How does a small protein grip a surface where greasy side chains sit among charges and exposed backbone? It has to shield the greasy parts from water without stranding the polar ones. That was the problem posed by our target, the PTS HPr component phosphorylation site from Lachnospiraceae. The structures and binding effects here were all predicted by a model, and experiments might tell a different story.

Target sequence: MSELSIMIPNREAVSDFVELTSRLPFDVDLVQGSKIVDAKSILGIIYMGLGKVLSLKFRTENLADVQTSLKDFIVE

Starting minibinder, 77 residues: GPMSFEEAREKFLESEEAFWENRDELREFVSNVMEEIAKLRGKPYINKDKKGPSPLEQLRREMEELQREYEEAKANQ

Each step edited the current lead, meaning the best binder so far.

## Step 1: Positions 55 and 62

In the binder's third helix, the edits were Pro55 to Tyr and Glu62 to Gln. Pro55 had grazed target Ile42, while Glu62 had hydrogen-bonded to target Ser41 and the backbone of Ile42 and Leu43. Predicted binding was reduced, so the start remained the current lead. No reliable pose emerged, but neutral glutamine may have suited those backbone groups less than a carboxylate.

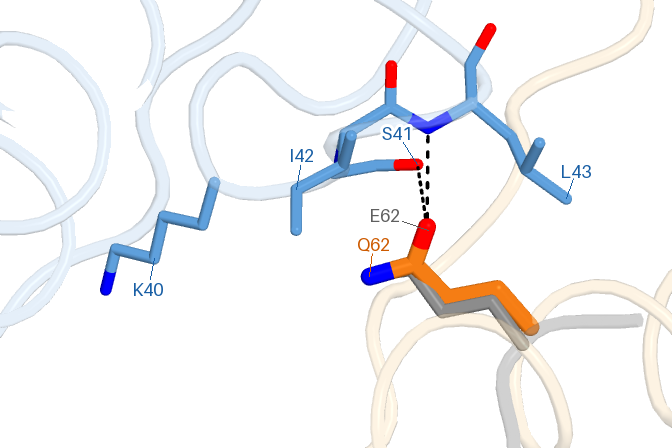
Glu62 to Gln near target Ser41, Ile42 and Leu43, with the old side chain gray, the new one orange and target residues blue. These views use one predicted model apiece and draw its polar contacts as dashes; some don't hold up in repeat predictions, and the text doesn't count them.

## Step 2: Positions 20 and 23

The second helix received Trp20 to Leu and Arg23 to Met. Trp20 had lain against target Arg11, Val14, Ile46 and Leu50, while Arg23 had only brushed that isoleucine. Predicted affinity was far higher, and both edits were kept. Leu20 touched Arg11 and made a backbone hydrogen bond to it, and Met23 settled against Arg11 and Val14. Removing a positive charge near Arg11 plausibly helped, though neither edit was tested alone.

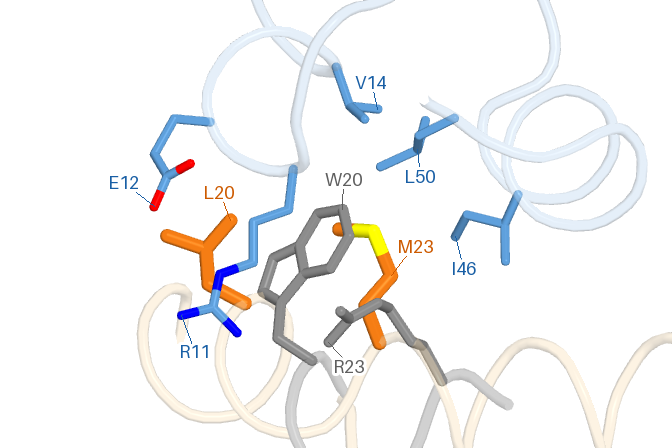
Trp20 to Leu and Arg23 to Met, with target Arg11, Val14, Ile46 and Leu50.

## Step 3: Position 63

Met63 to Ile changed a third-helix residue that had scarcely reached target Leu43. Predicted binding was essentially unchanged, and methionine stayed. Isoleucine did rest against Leu43, but that contact apparently added little.

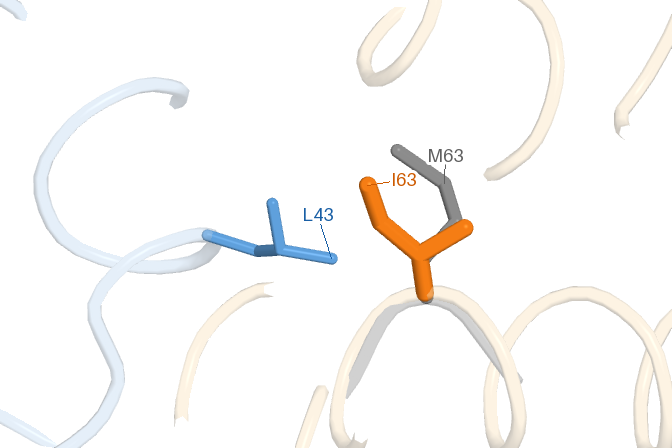
Met63 to Ile beside target Leu43.

## Step 4: Positions 27 and 62

Arg27 to Lys, in the second helix, came with Glu62 to Tyr. Both old residues had hydrogen-bonded to target backbone, Arg27 at Ile46 and Tyr47, Glu62 at Ile42 and Leu43. The pair was strongly disfavored by the calculation and dropped. Without a trustworthy pose, disruption of those bonds was only a plausible explanation.

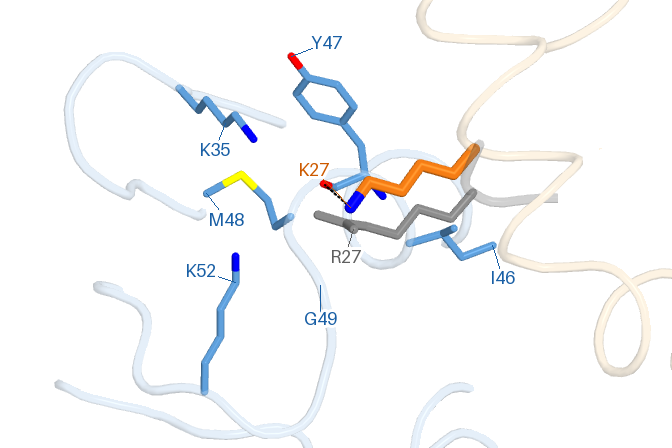
Arg27 to Lys near target Lys35, Ile46, Tyr47 and Lys52.

## Step 5: Positions 20 and 34

Next came Leu20 to Asp and Met34 to Trp, both in the second helix. Leu20 had contacted target Arg11, and Met34 target Leu43 and Tyr47. The variant was predicted to bind worse and was set aside. Asp20 kept only the backbone bond. Trp34 added target Gly44, but binder Val30 and Leu66 lost Leu43, perhaps through crowding.

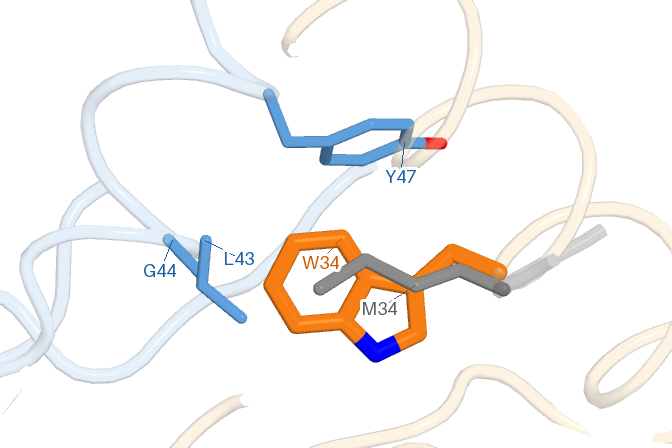
Met34 to Trp with target Leu43, Gly44 and Tyr47.

## Step 6: Positions 46 and 62

Ile46 to Val, in the binder's loop, accompanied Glu62 to Met. The isoleucine had skimmed target Ile36, and the glutamate had bonded to target Ser41 through Leu43. Predicted affinity was far lower, and neither edit was kept. No dependable pose was found. Every variant replacing Glu62 had now lost ground, suggesting that its carboxylate mattered, although each carried a second edit.

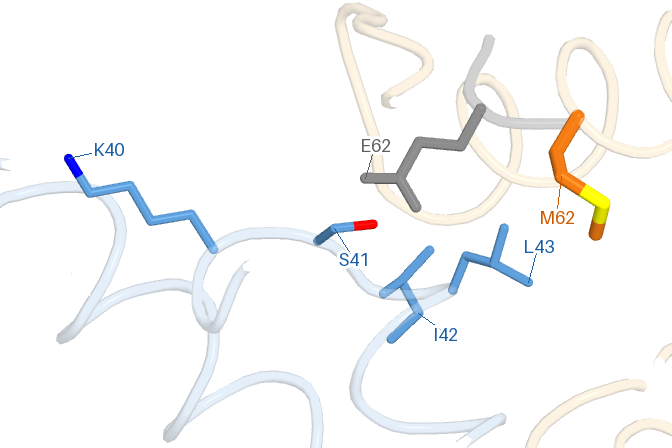
Glu62 to Met beside target Lys40 through Leu43.

## Step 7: Position 19

Phe19 to Trp enlarged a second-helix ring that had rested on target Ile42 and Ile46. The edit was predicted to improve binding and joined the current lead. Trp19 kept both contacts and reached target Val14, while binder Met23 traded Val14 for target Leu50. The larger ring probably covered this hydrophobic patch more fully.

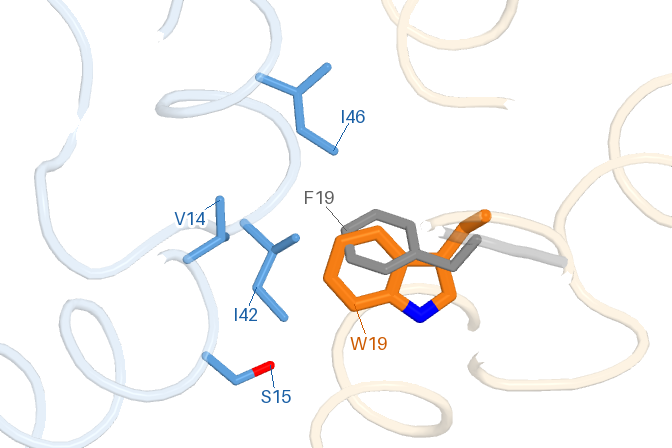
Phe19 to Trp among target Val14, Ser15, Ile42 and Ile46.

## Step 8: Position 49

In the loop, the edit was Asp49 to Ala. The aspartate had touched target Lys40 and Ser41 and made a backbone hydrogen bond to target Asp38, placing two negative charges close together. Predicted affinity was higher, so alanine was carried forward. The bond and packing survived, which pointed to relief of charge repulsion.

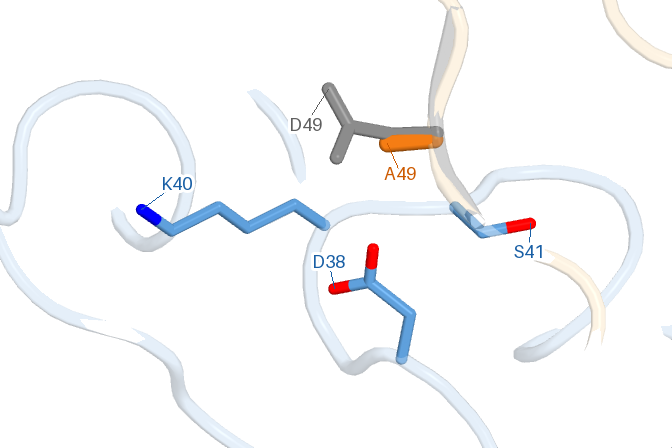
Asp49 to Ala with target Asp38, Lys40 and Ser41.

## Step 9: Position 59

Leu59 to Arg altered a third-helix residue that had nestled against target Ile42 and Leu43. This was predicted to impair binding, and leucine stayed. Arg59 held only Ile42, and binder Met23 and Leu26 lost contacts, though binder Phe12 gained some. A charge probably fitted this greasy surface poorly.

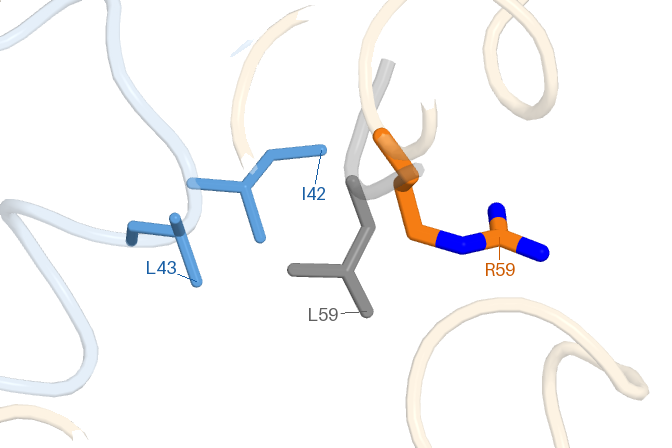
Leu59 to Arg beside target Ile42 and Leu43.

## Step 10: Positions 20 and 34

This step paired Leu20 to Gln with Met34 to Gln. Leu20 had leaned on target Arg11, and Met34 on target Leu43 and Tyr47. Predicted affinity hardly moved, and the current lead stood. Gln20 only grazed target Arg11 and Ser15, and Gln34 kept just Tyr47, so neither old side chain seemed essential.

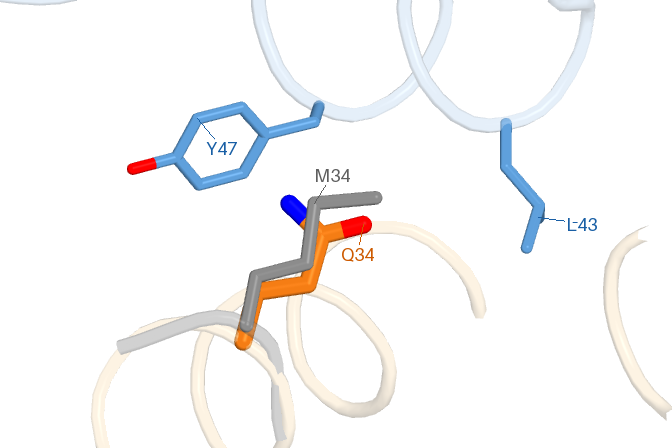
Met34 to Gln near target Leu43 and Tyr47.

## Step 11: Positions 31 and 48

Ser31 to Val changed a second-helix contact with target Tyr47, and Lys48 to His a loop residue at the fringe of target Asp38 and Ser41. With predicted binding about the same, neither was adopted. Both new residues repeated the old contacts, suggesting tolerant positions.

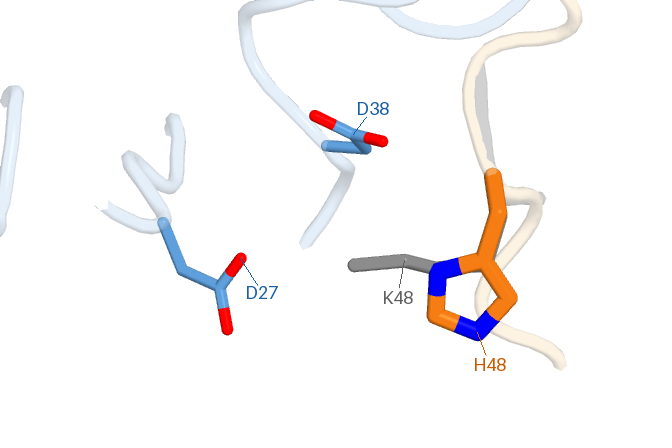
Lys48 to His with target Asp27 and Asp38.

## Step 12: Positions 34 and 47

Met34 to Ala came with Asn47 to Phe in the loop. Met34 had touched target Leu43 and Tyr47, and Asn47 had hydrogen-bonded to target Ser41. The pair was favored by the calculation and entered the current lead. Ala34 nearly left the interface, while Phe47 spread over target Val37, Leu43, Gly44 and Tyr47 and bonded backbone to backbone with Asp38. The ring may have used room that methionine vacated, but the edits were not tested separately.

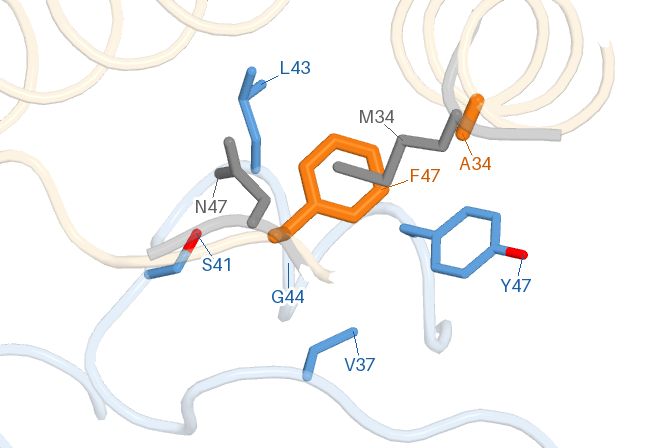
Asn47 to Phe and Met34 to Ala, with target Val37, Leu43, Gly44 and Tyr47.

## Step 13: Positions 26 and 55

The edits were Leu26 to Val, in the second helix, and Pro55 to Ile. Leu26 had contacted target Leu43, and Pro55 had brushed target Ser15 and Ile42. Predicted affinity stayed about level, so both were left behind. Val26 met target Ile46 instead, and Ile55 rested on Ile42, apparently for no net benefit.

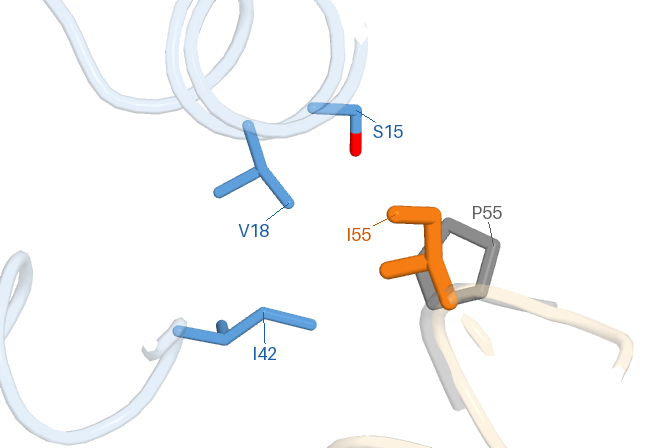
Pro55 to Ile near target Ser15, Val18 and Ile42.

## Step 14: Positions 27 and 48

Arg27 to His was combined with Lys48 to Glu. Arg27 had bonded to the backbone of target Ile46 and Tyr47, near target Lys35 and Lys52, while Lys48 had made only glancing contacts. Predicted binding was effectively unchanged, and the current lead remained. Glu48 stayed peripheral, and His27 bonded only to Ile46 while touching Tyr47. Less charge repulsion may have offset the lost bond.

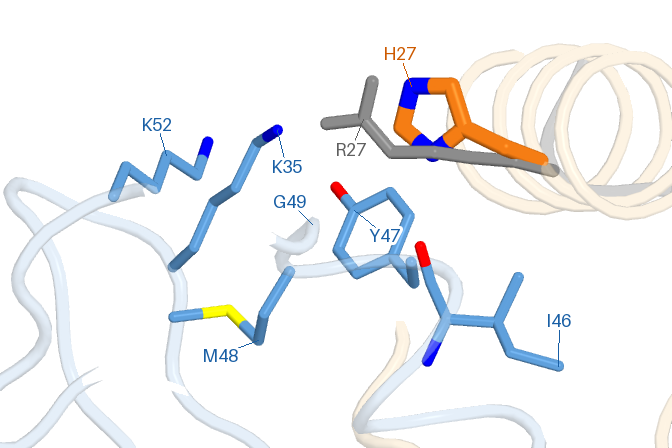
Arg27 to His with target Lys35, Ile46, Tyr47 and Lys52.

## Step 15: Positions 19 and 20

Then came Trp19 to Leu and Leu20 to Glu. Trp19 had covered target Val14, Ile42 and Ile46, and Leu20 had touched target Arg11. Predicted affinity was lower, and the pair was discarded. Glu20 and binder Glu16 formed salt bridges with Arg11, but Leu19 reached only that arginine. The new charge pairs probably could not repay the lost hydrophobic cover.

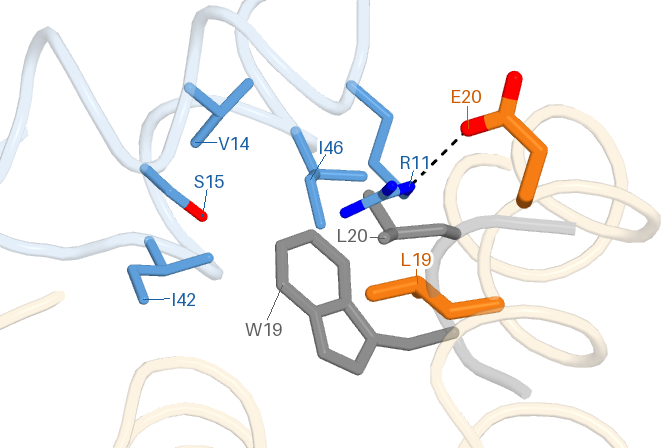
Trp19 to Leu and Leu20 to Glu, with target Arg11, Val14, Ile42 and Ile46.

## Step 16: Positions 47 and 59

Phe47 to Glu accompanied Leu59 to Arg. Phe47 had spanned target Val37, Leu43, Gly44 and Tyr47, and Leu59 target Ile42 and Leu43. Predicted binding was sharply reduced, and neither edit survived. In a shifted pose, Glu47 bonded to target Ser41 but lost Val37 and Tyr47, and Arg59 lost Leu43. Arg59 alone had cost less in an earlier lead, so losing the ring probably added to the damage.

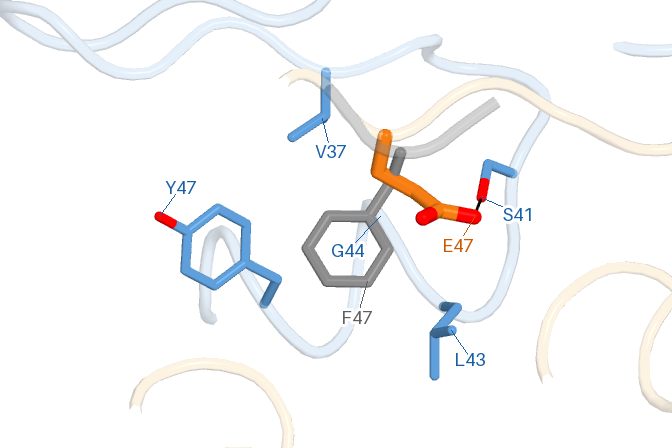
Phe47 to Glu among target Val37, Ser41, Leu43 and Tyr47.

## Step 17: Position 49

Ala49 to Ile added bulk where alanine had touched target Lys40 and Ser41 and bonded through its backbone to target Asp38. The variant was predicted to bind worse, so alanine stayed. Ile49 touched those same residues, but both it and binder Phe47 lost their backbone bonds to Asp38. The branched side chain likely pushed the loop out of register.

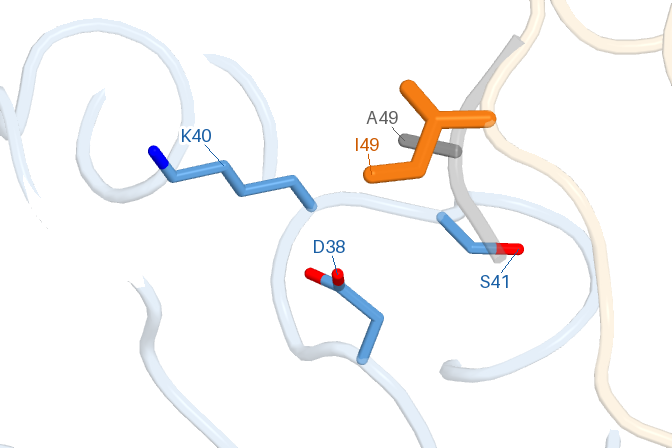
Ala49 to Ile beside target Asp38, Lys40 and Ser41.

## Step 18: Positions 19 and 20

Trp19 to Lys and Leu20 to Lys replaced the ring on target Val14, Ile42 and Ile46 and the leucine on target Arg11. The calculation heavily disfavored the pair, and the current lead held. Neither lysine found a lasting contact. Lost hydrophobic packing and repulsion from Arg11 could both have contributed.

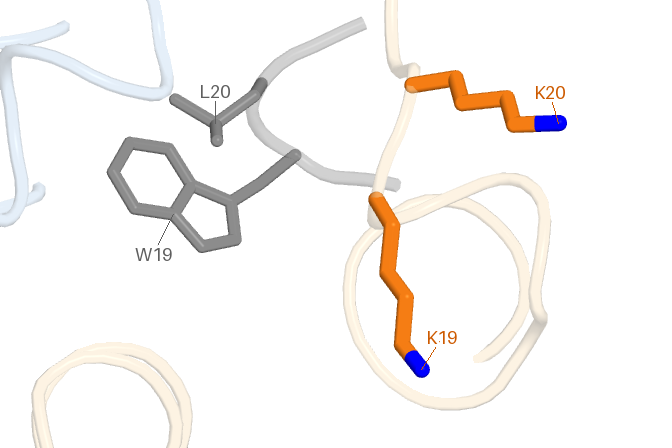
Trp19 to Lys and Leu20 to Lys, with the old binder laid onto the new pose and no target residue near enough to draw.

## Step 19: Position 46

Ile46 to Glu changed a binder loop residue that had leaned on target Ile36. Predicted affinity was much the same, and isoleucine was retained. Glu46 made no persistent contact, suggesting that this packing had contributed little.

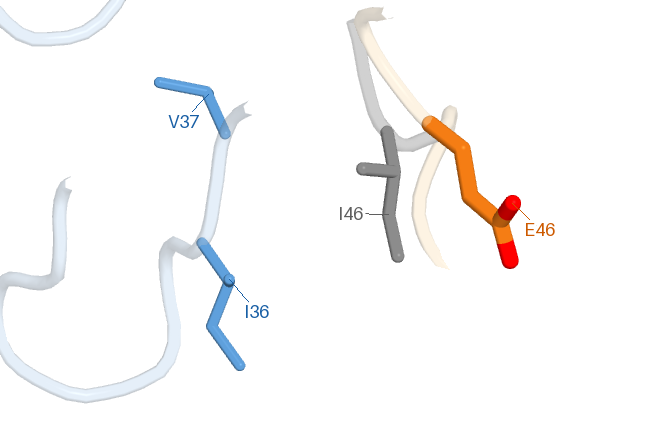
Binder Ile46 to Glu near target Ile36 and Val37.

## What this target wants

The best design in the series carried Trp20 to Leu, Arg23 to Met, Phe19 to Trp, Asp49 to Ala, Met34 to Ala and Asn47 to Phe. It was predicted to bind far better than the start, with a confidently modelled interface.

Final sequence: GPMSFEEAREKFLESEEAWLENMDELREFVSNVAEEIAKLRGKPYIFKAKKGPSPLEQLRREMEELQREYEEAKANQ

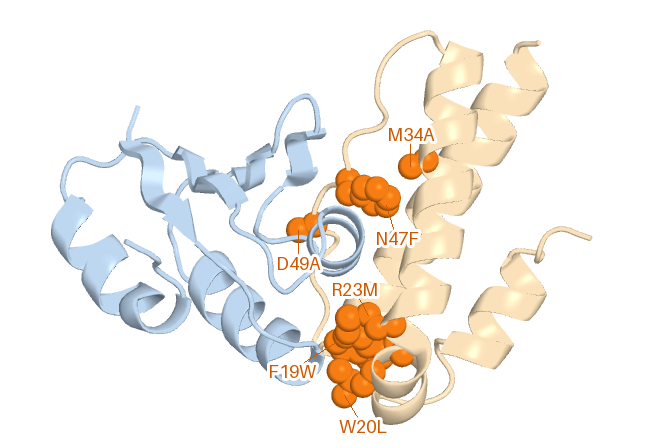
The final complex, with the target pale blue, the binder pale orange and side chains that differ from the start as orange spheres.

The predictions favored hydrophobic cover over target Val14, Ile42, Leu43, Ile46 and Tyr47. On the binder, that meant a large aromatic at 19 and leucine at 59, each supported by a single edit. Paired edits supported methionine at 23 with leucine at 20, and phenylalanine at 47 with alanine at 34.

They also favored keeping binder Glu62 bonded to target Ser41 and the adjoining backbone, and a small, uncharged residue at 49 that let the loop bond to target Asp38. Binder positions 26, 31, 46, 48 and 63 appeared more forgiving, and histidine was tolerated at 27.

The calculation disfavored variants that put charge at binder positions 19, 47 or 59, put an acid or a branched bulky side chain at 49, or replaced Glu62. Even new salt bridges did not rescue predicted binding when the ring at 19 was gone.